The starting design was a 122-residue nanobody modelled against a bacterial cyclophilin TM1367-like domain-containing protein. Every structure and binding outcome described here comes from computation, not experiment.

Target sequence: MVRRITITAGKARFEARANRWGGEIYFAIPVEAGVETGACEVVQAGEIGYWPPGSAFCIFFGRTPASEGEEIRAASAVNIVGRIEGGLDELWNVPNGAKISLRELSESLG

Starting nanobody: QVQLVESGGGLVQAGGSLRLSCAASGRTSSIASMGWFRQAPGKERDIVAAIMDFDSIIYYADSVKGRFTISRDNAKNTVYLQMNSLKPEDTAVYYCNAESEGSTSESDLYSWGQGTQVTVSS

Here is the predicted structure of the unmutated complex.
């Protein structure tokens, strides 16, 4: 199940800069949460995680520096909160420091 | 390309301290993040500490929190690992790792140093 959220002071937007870590993009968000039951160190391509040590929103799409073999491995366990819809290949083109915007999609397709 | 050279390893008694250095050279303007990993004999390579550039996030493995401190000197393209209160279980080869920005190939994605041995005797 994919969740989409937008955090603003009365507006539907959050902005950050991407941190690249191999096949992972992550950035801090203003959410505090601990490690949940069922948190995973090894994740699947396209999964979105929340990483408590950095309060970070994480998008996984390939091997990271922590990976062994072909696994996709986070630095430590993450709470799986969603999954990317669509292809993942374009994520490899996102540079470190790229501007990231989050917003909630609440409208029907028109 | 980026080359990484670790230094500062050695033999130390339990309770002692060491400071590891990792100097980067080559295309250093492309370095996005740096960190330390370690591998003990017969074990998997584990992350020890990392510095993330844009959110000032510093990560430490639970086994080293409160004892190790990672820092970065961007002017020297060098990352450090200050290791205090060393224990025999910290014995490992320590590797420096750097992520190169703009890379789209896994062969160019990471740079690893040769490793520096840390041995902690009881």
């Amino acid at each position: 199940m994919v969740r989409r959220i937008t955090i603003t002071a009365g507006k539907a937007r959050f902005e950050a800069r991407a941190n690249r870590w191999g096949g992972e993009i992550y950035f801090a968000i203003p959410v505090e949460a601990g490690v949940e039951t069922g948190a995973c160190e090894v994740v699947q391509a396209g999964e979105i995680g929340y990483w408590p040590p950095g309060s970070a929103f994480c998008i996984f799409f390939g091997r990271t520096p922590a990976s062994e073999g072909e696994e996709i491995r986070a630095a430590s366990a993450v709470n799986i909160v969603g999954r990317i819809e669509g292809g993942l290949d374009e994520l490899w083109n996102v540079p470190n420091g790229a501007k990231i915007s989050l917003r909630e999609l609440s409208e029907s397709l028109g | 390309q980026v080359q990484l050279v670790e230094s500062g390893g050695g033999l130390v008694q339990a309770g002692g301290s060491l400071r590891l250095s990792c100097a980067a050279s080559g295309r250093t303007s492309s370095i996005a993040s740096m960190g330390w990993f370690r591998q003990a004999p017969g074990k998997e390579r584990d992350i020890v500490a990392a510095i993330m550039d844009f959110d000032s996030i510093i990560y430490y493995a639970d086994s080293v929190k409160g004892r190790f401190t990672i820092s970065r000197d961007n002017a020297k393209n060098t990352v450090y690992l200050q290791m205090n209160s060393l224990k025999p279980e910290d014995t490992a080869v320590y590797y420096c790792n750097a992520e190169s920005e703009g890379s789209t190939s896994e062969s160019d994605l990471y740079s690893w140093g040769q490793g520096t041995q840390v041995t902690v005797s009881s």

Residues are numbered sequentially along each chain, not by an antibody scheme. In the nanobody's CDR2, Met52 rested on the target's Tyr26, while Ile57 and Tyr59 lay against the target's Trp51. In CDR3, Glu99 reached the target's Arg20 to Gly22, and Tyr110 covered the target loop around Pro65. The framework took part too, with Phe37 on that same loop and Ile47 on the target's Trp21. Each variant was built on the best design so far, called the template.

The first variant changed Met52 to Phe in CDR2, and computed binding went up sharply. Methionine had touched only the target's Tyr26, whereas phenylalanine also reached Trp21, Trp51 and Ala75. A broad, rigid ring probably fills this aromatic patch better than a slim, flexible chain. Next door, the binder's Asp53 gained hydrogen bonds to the target's Asn19 and Tyr26, while its Phe54 let go of Asn19. This variant became the template.

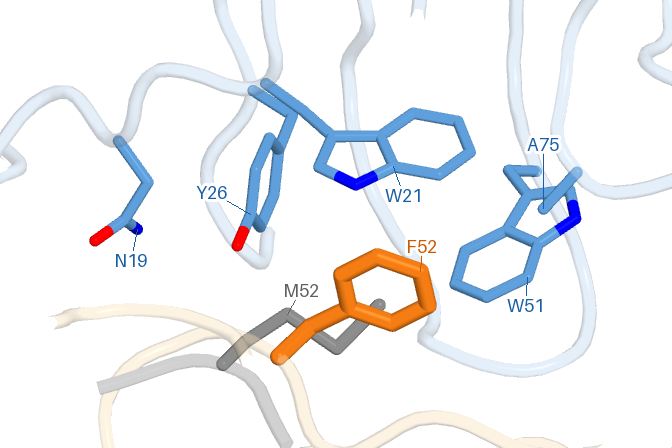
Met52 to Phe, with the old side chain in gray, the new one in orange, and the target's Asn19, Trp21, Tyr26, Trp51 and Ala75 in blue. Only one of the repeated predictions is pictured each time, with dashes for its possible hydrogen bonds; a bond that most other predictions lack is treated as absent in the text.

Ser33 to Ala in CDR1 came together with Phe52 to Trp and Asp53 to Ser in CDR2, a set predicted to impair binding severely. No reliable pose emerged, so there were no new contacts to read. Enlarging the ring while removing the aspartate that bonded to the target's Asn19 may have unsettled CDR2, but no single substitution can be blamed.

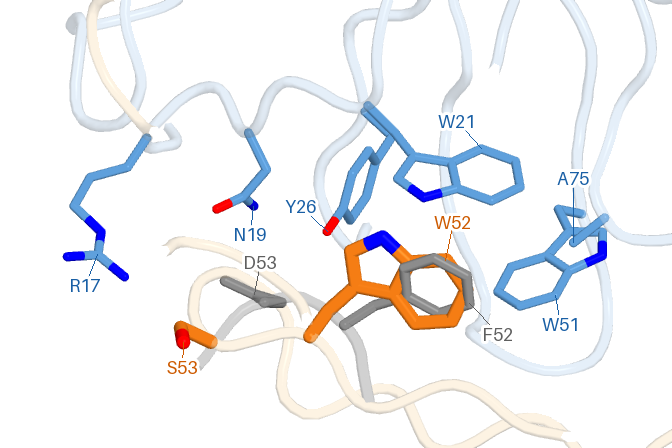
Phe52 to Trp and Asp53 to Ser, laid onto the template's pose near the target's Asn19, Trp21, Tyr26 and Trp51.

Changing Phe54 to Leu in CDR2 left computed binding about where it was. The phenylalanine had only grazed the target's Arg17 and Asn19, and leucine made no lasting contact. The ring apparently contributed little in this template, which was kept.

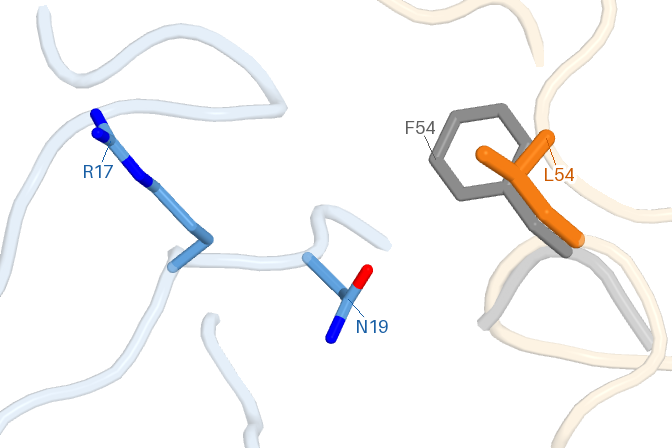
Phe54 to Leu beside the target's Arg17 and Asn19.

The variant with Glu101 to Gly in CDR3 came out ahead in the prediction. Both residues merely brushed the target's Asn96, and the binder's Tyr110 lost a hydrogen bond to the backbone of target Arg63, so the contacts do not explain the gain. Shedding an unpaired charge or letting the loop bend more freely may have helped. Gly101 was carried forward.

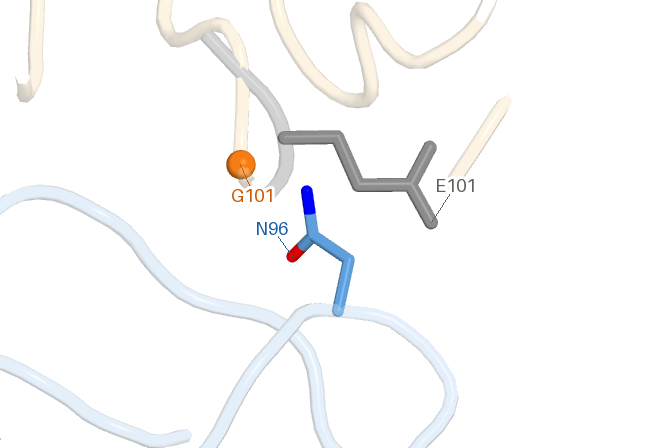
Glu101 to Gly near the target's Asn96.

With Glu99 to Gly, also in CDR3, the nanobody was far less likely to bind, by the model. Glutamate had lain against the target's Arg20 and Trp21 and hydrogen-bonded to Asn96. Glycine, having no side chain, kept none of this. The effect seemed to spread to CDR2, where Asp53 lost its hydrogen bonds to the target.

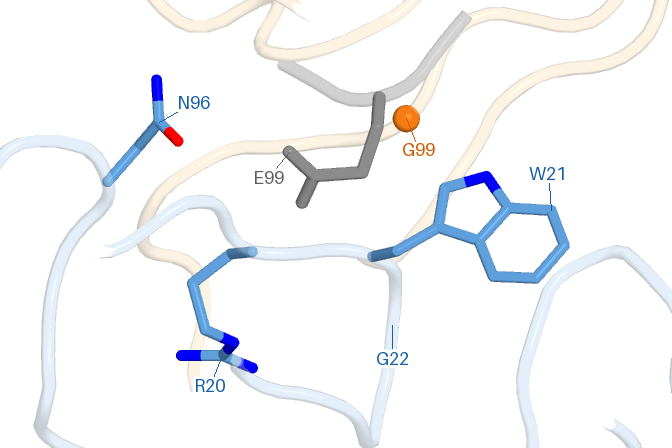
Glu99 to Gly with the target's Arg20, Trp21, Gly22 and Asn96.

Ser30 to Lys in CDR1 underperformed in silico. Serine had been just within reach of the target's Asn96, and the long, charged lysine found no steady partner. The cost may have been indirect, since the binder's Asp53 lost its hydrogen bonds as its Phe54 took up contact with the target's Asn19 and Asn96.

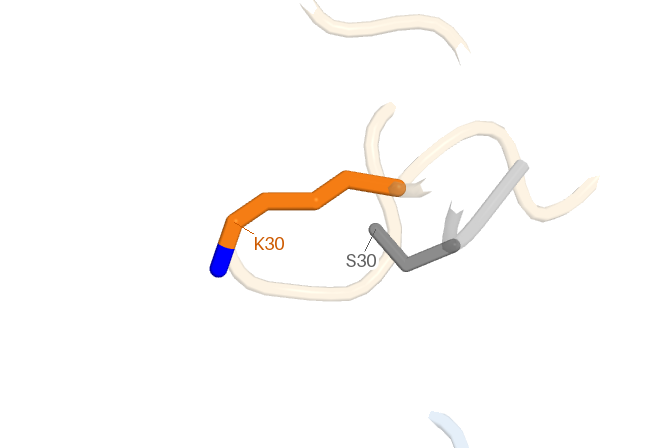
Ser30 to Lys, with no target residue close enough to be drawn.

The next variant combined Ala32 to Ser in CDR1, Phe54 to Leu in CDR2 and Glu99 to Asp in CDR3, and it drew level with the template in the prediction. Ser32 made a hydrogen bond to the target's Asn96, which alanine had only skimmed, while Leu54 had no stable contact. The shorter Asp99 stayed on the target's Trp21 and bonded to the backbone of Gly22 in place of Asn96. Gains and losses may have cancelled, and the template stayed.

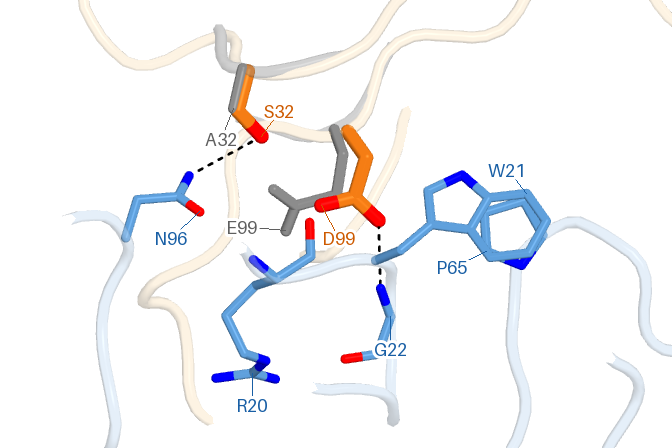
Glu99 to Asp and Ala32 to Ser among the target's Arg20, Trp21, Gly22, Pro65 and Asn96.

Phe52 to Val in CDR2 sent computed binding steeply down. Phenylalanine had spanned the target's Trp21, Tyr26, Trp51 and Ala75, but with valine the nanobody could not be placed with confidence. Valine is hydrophobic too, which suggests that this patch needs the reach and flat face of a ring as well.

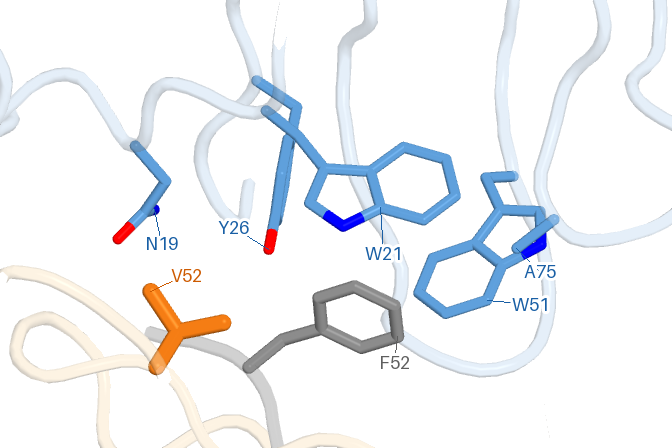
Phe52 to Val with the target's Asn19, Trp21, Tyr26, Trp51 and Ala75.

In CDR3, Tyr110 to Trp made no appreciable difference to predicted binding. The larger ring kept tyrosine's contacts with the target's Gly22, Thr64 and Pro65 and added Arg63. Meanwhile, binder Trp112 came off target Pro65 and binder Glu99 came off target Arg20, perhaps offsetting the extra surface. The substitution was not kept.

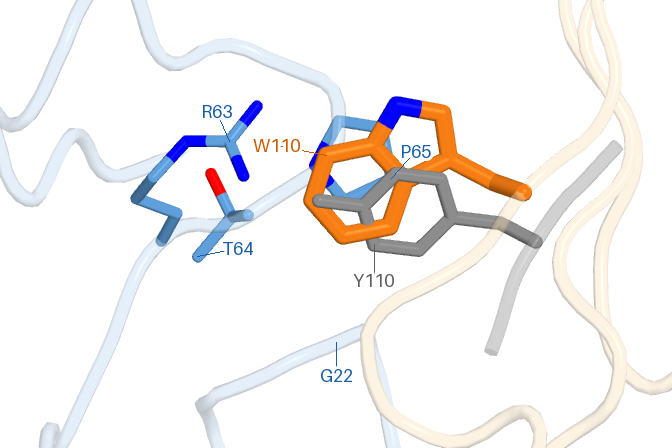
Tyr110 to Trp against the target's Gly22, Arg63, Thr64 and Pro65.

Glu99 to Thr in CDR3 was predicted to impair binding. Threonine still touched the target's Trp21 and picked up Pro65, but it gave up the contact with Arg20 and the hydrogen bond to Asn96. A short, neutral side chain seems a poor stand-in for a carboxylate at this partly polar spot.

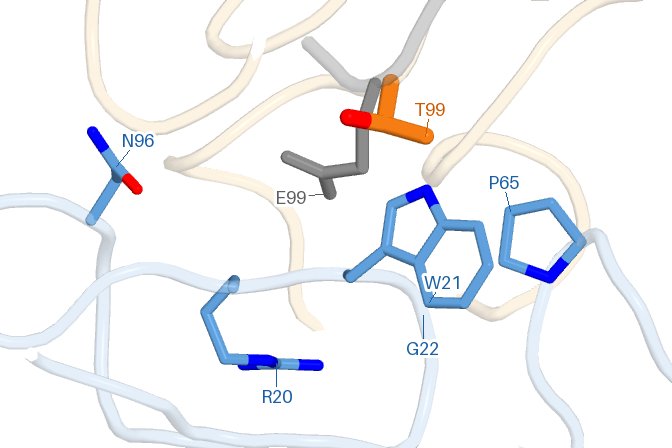
Glu99 to Thr near the target's Arg20, Trp21, Gly22, Pro65 and Asn96.

A variant carrying Ile57 to Phe in CDR2 came out behind in the prediction. Isoleucine had sat on the target's Trp51 and Gly54, and phenylalanine held both while adding Pro53. The contacts do not account for the decline, a reminder that touching more of the target need not mean fitting it better.

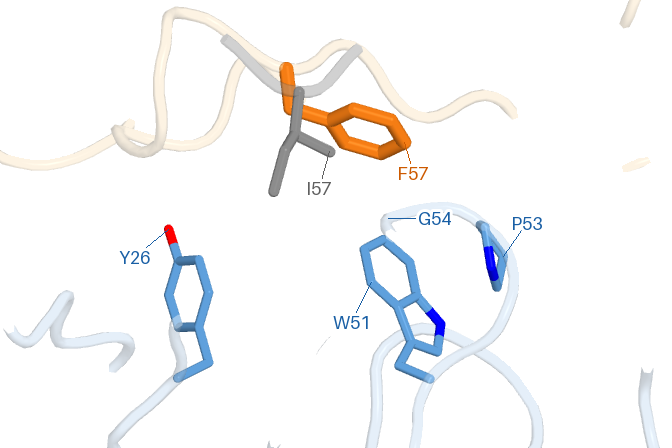
Ile57 to Phe beside the target's Tyr26, Trp51, Pro53 and Gly54.

When Phe52 to Trp and Phe54 to Val in CDR2 were joined by Asn97 to Trp in CDR3, computed binding went down. Trp52 kept the target's aromatic residues but traded Ala75 for Asn19. Val54 settled along the target's Arg17 to Asn19, and Trp97 added the target's Trp21 to an existing contact with Pro65. However, binder Asp53 lost its hydrogen bonds and binder Ile57 slid from target Trp51 to Tyr26. The added bulk may have displaced CDR2, though the substitutions cannot be judged separately.

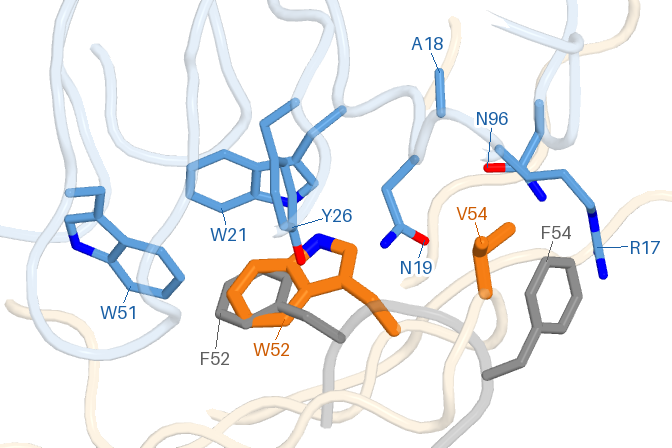
Phe52 to Trp and Phe54 to Val with target residues including Arg17, Asn19, Trp21, Tyr26 and Trp51.

Ser33 to Leu in CDR1, Tyr59 to Val in CDR2 and Gly101 to Tyr in CDR3 together made the nanobody much less likely to bind, by the model. Its position on the target was too uncertain to interpret. The set removed a ring that had rested on the target's Trp51, Pro53 and Ser76 and put large side chains where small ones had been, and either change could have hurt.

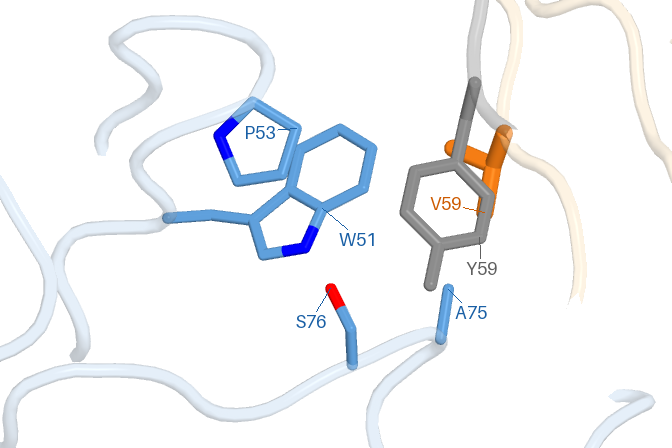
Tyr59 to Val with the target's Trp51, Pro53, Ala75 and Ser76.

Another variant took Phe52 to Tyr and Ile57 to Val in CDR2, plus Tyr110 to Phe in CDR3, and underperformed badly in silico. Tyr52 retained the target's Trp21 and Tyr26 but not Trp51 or Ala75, Val57 fell out of steady contact, and binder Asp53 lost its hydrogen bonds. Phe110 still covered the target loop around Pro65. That points tentatively to CDR2, where an added hydroxyl and a shortened side chain may have spoiled the fit around target Trp51.

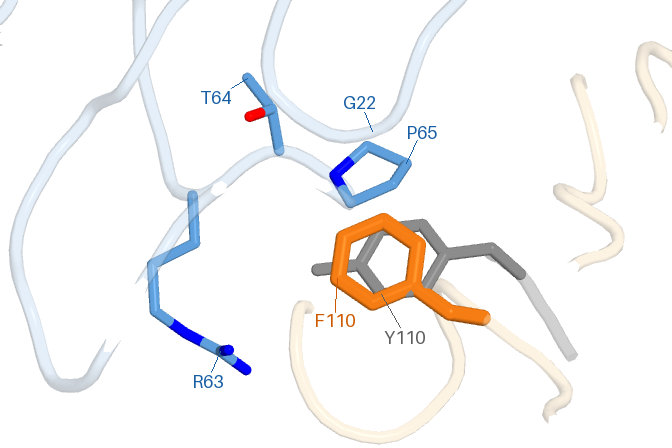
Tyr110 to Phe against the target's Gly22, Arg63, Thr64 and Pro65.

Computed binding held steady with Tyr110 to Lys in CDR3. Lysine abandoned the ring's contacts with the target's Gly22, Thr64 and Pro65, but the backbones of binder Ser100 and Ser103 gained hydrogen bonds to target Asn96 and Arg20, respectively. CDR3 seems able to compensate for losing this ring. The template kept its tyrosine.

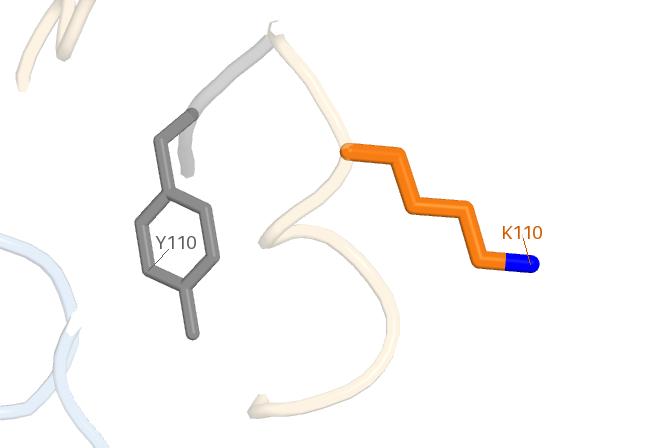
Tyr110 to Lys, with the old binder laid onto the new pose and no target residue near enough to be drawn.

Ile57 to Leu and Tyr59 to Asp in CDR2, along with Tyr110 to Phe in CDR3, came out far behind in the prediction. Leu57 kept the target's Gly54 but lost Trp51, while Phe110 matched tyrosine's contacts. Asp59 still touched the target's Trp51 and Pro53 and hydrogen-bonded to Ser76, yet a charge against such nonpolar rings is probably costly. Binder Asp53 again lost its hydrogen bonds. How much each substitution contributed is unknown.

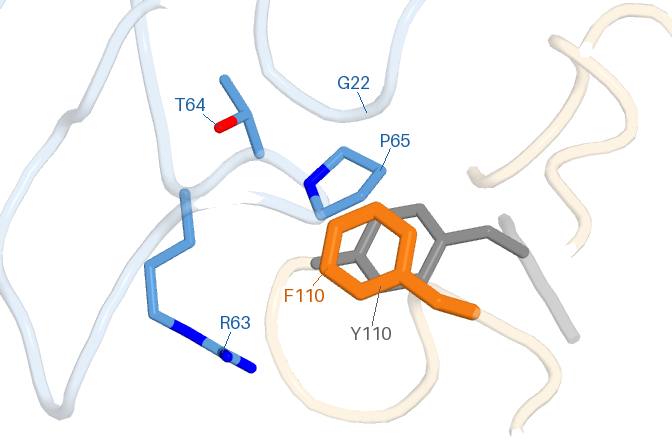
Tyr110 to Phe in this combination, beside the target's Gly22, Arg63, Thr64 and Pro65.

Ala32 to Ser in CDR1, with Glu99 to Asp and Leu109 to Ala in CDR3, outperformed the template in silico. Ser32 lightly touched the target's Asn19, Arg20 and Tyr26 as well as Asn96. Asp99 kept the hydrogen bond to target Asn96 without resting on Arg20 or Trp21, and Ala109 stayed on target Gly22 but left Trp92. Binder Tyr110 gained a hydrogen bond to the backbone of target Thr64, so smaller side chains may have let CDR3 settle differently. Ser32 and Asp99 had brought no gain alongside Leu54, and the credit here belongs to the set. All three entered the template.

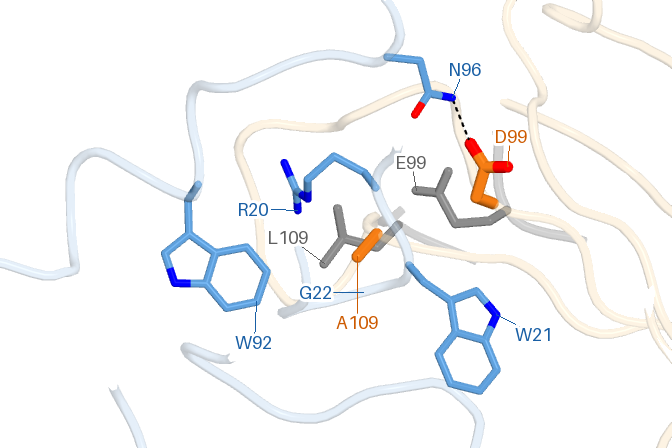
Glu99 to Asp and Leu109 to Ala near the target's Arg20, Trp21, Gly22, Trp92 and Asn96.

Phe52 to His in CDR2 was predicted to impair binding greatly. Histidine touched and hydrogen-bonded to the target's Tyr26 but lost Trp21 and Trp51, and binder Asp53 switched from target Asn19 to Asn96. A smaller, polar ring apparently cannot replace phenylalanine's hydrophobic coverage, even with a new hydrogen bond.

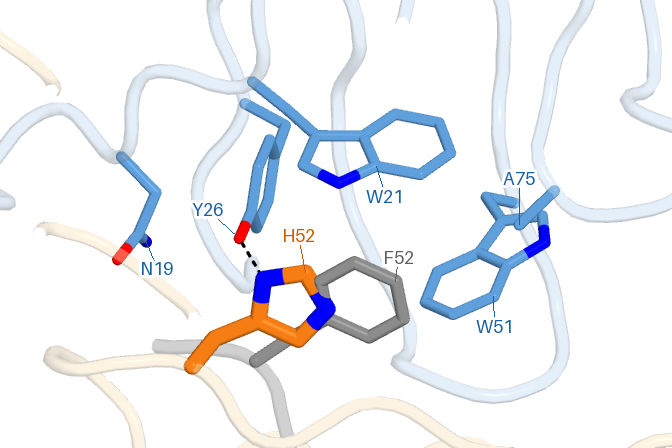
Phe52 to His with the target's Asn19, Trp21, Tyr26, Trp51 and Ala75.

The best design overall carried Ala32 to Ser, Met52 to Phe, Glu99 to Asp, Glu101 to Gly and Leu109 to Ala. It came out far ahead of the start in the prediction, with a confidently modelled interface.

Final nanobody: QVQLVESGGGLVQAGGSLRLSCAASGRTSSISSMGWFRQAPGKERDIVAAIFDFDSIIYYADSVKGRFTISRDNAKNTVYLQMNSLKPEDTAVYYCNADSGGSTSESDAYSWGQGTQVTVSS

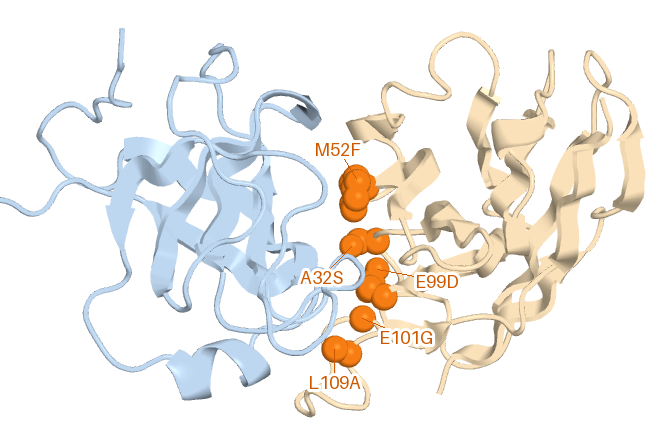
The whole final complex, with the target in pale blue, the binder in pale orange and the side chains that differ from the start as orange spheres.

Above all, the predictions favor phenylalanine at binder position 52, set against the target's Trp21, Tyr26 and Trp51. Methionine, valine and histidine were much poorer, and tryptophan and tyrosine appeared only in combinations that fell behind. Beside it, they favor Asp53 bonding to the target's Asn19 and Tyr26, links that many weaker variants lost, with Ile57 and Tyr59 covering the target's Trp51.

In CDR3, the predictions favor an acidic, hydrogen-bonding side chain at 99 and glycine at 101, whose backbone paired with that of the target's Asn96 in the final model. Alanine at 109 was favored together with Ser32 and Asp99, while binder positions 54 and 110 tolerated the single substitutions tried. The changes to avoid, by the model, are a smaller or more polar residue at 52, glycine or threonine at 99, phenylalanine at 57, lysine at 30, and combinations that pull CDR2 away from the target's aromatic patch.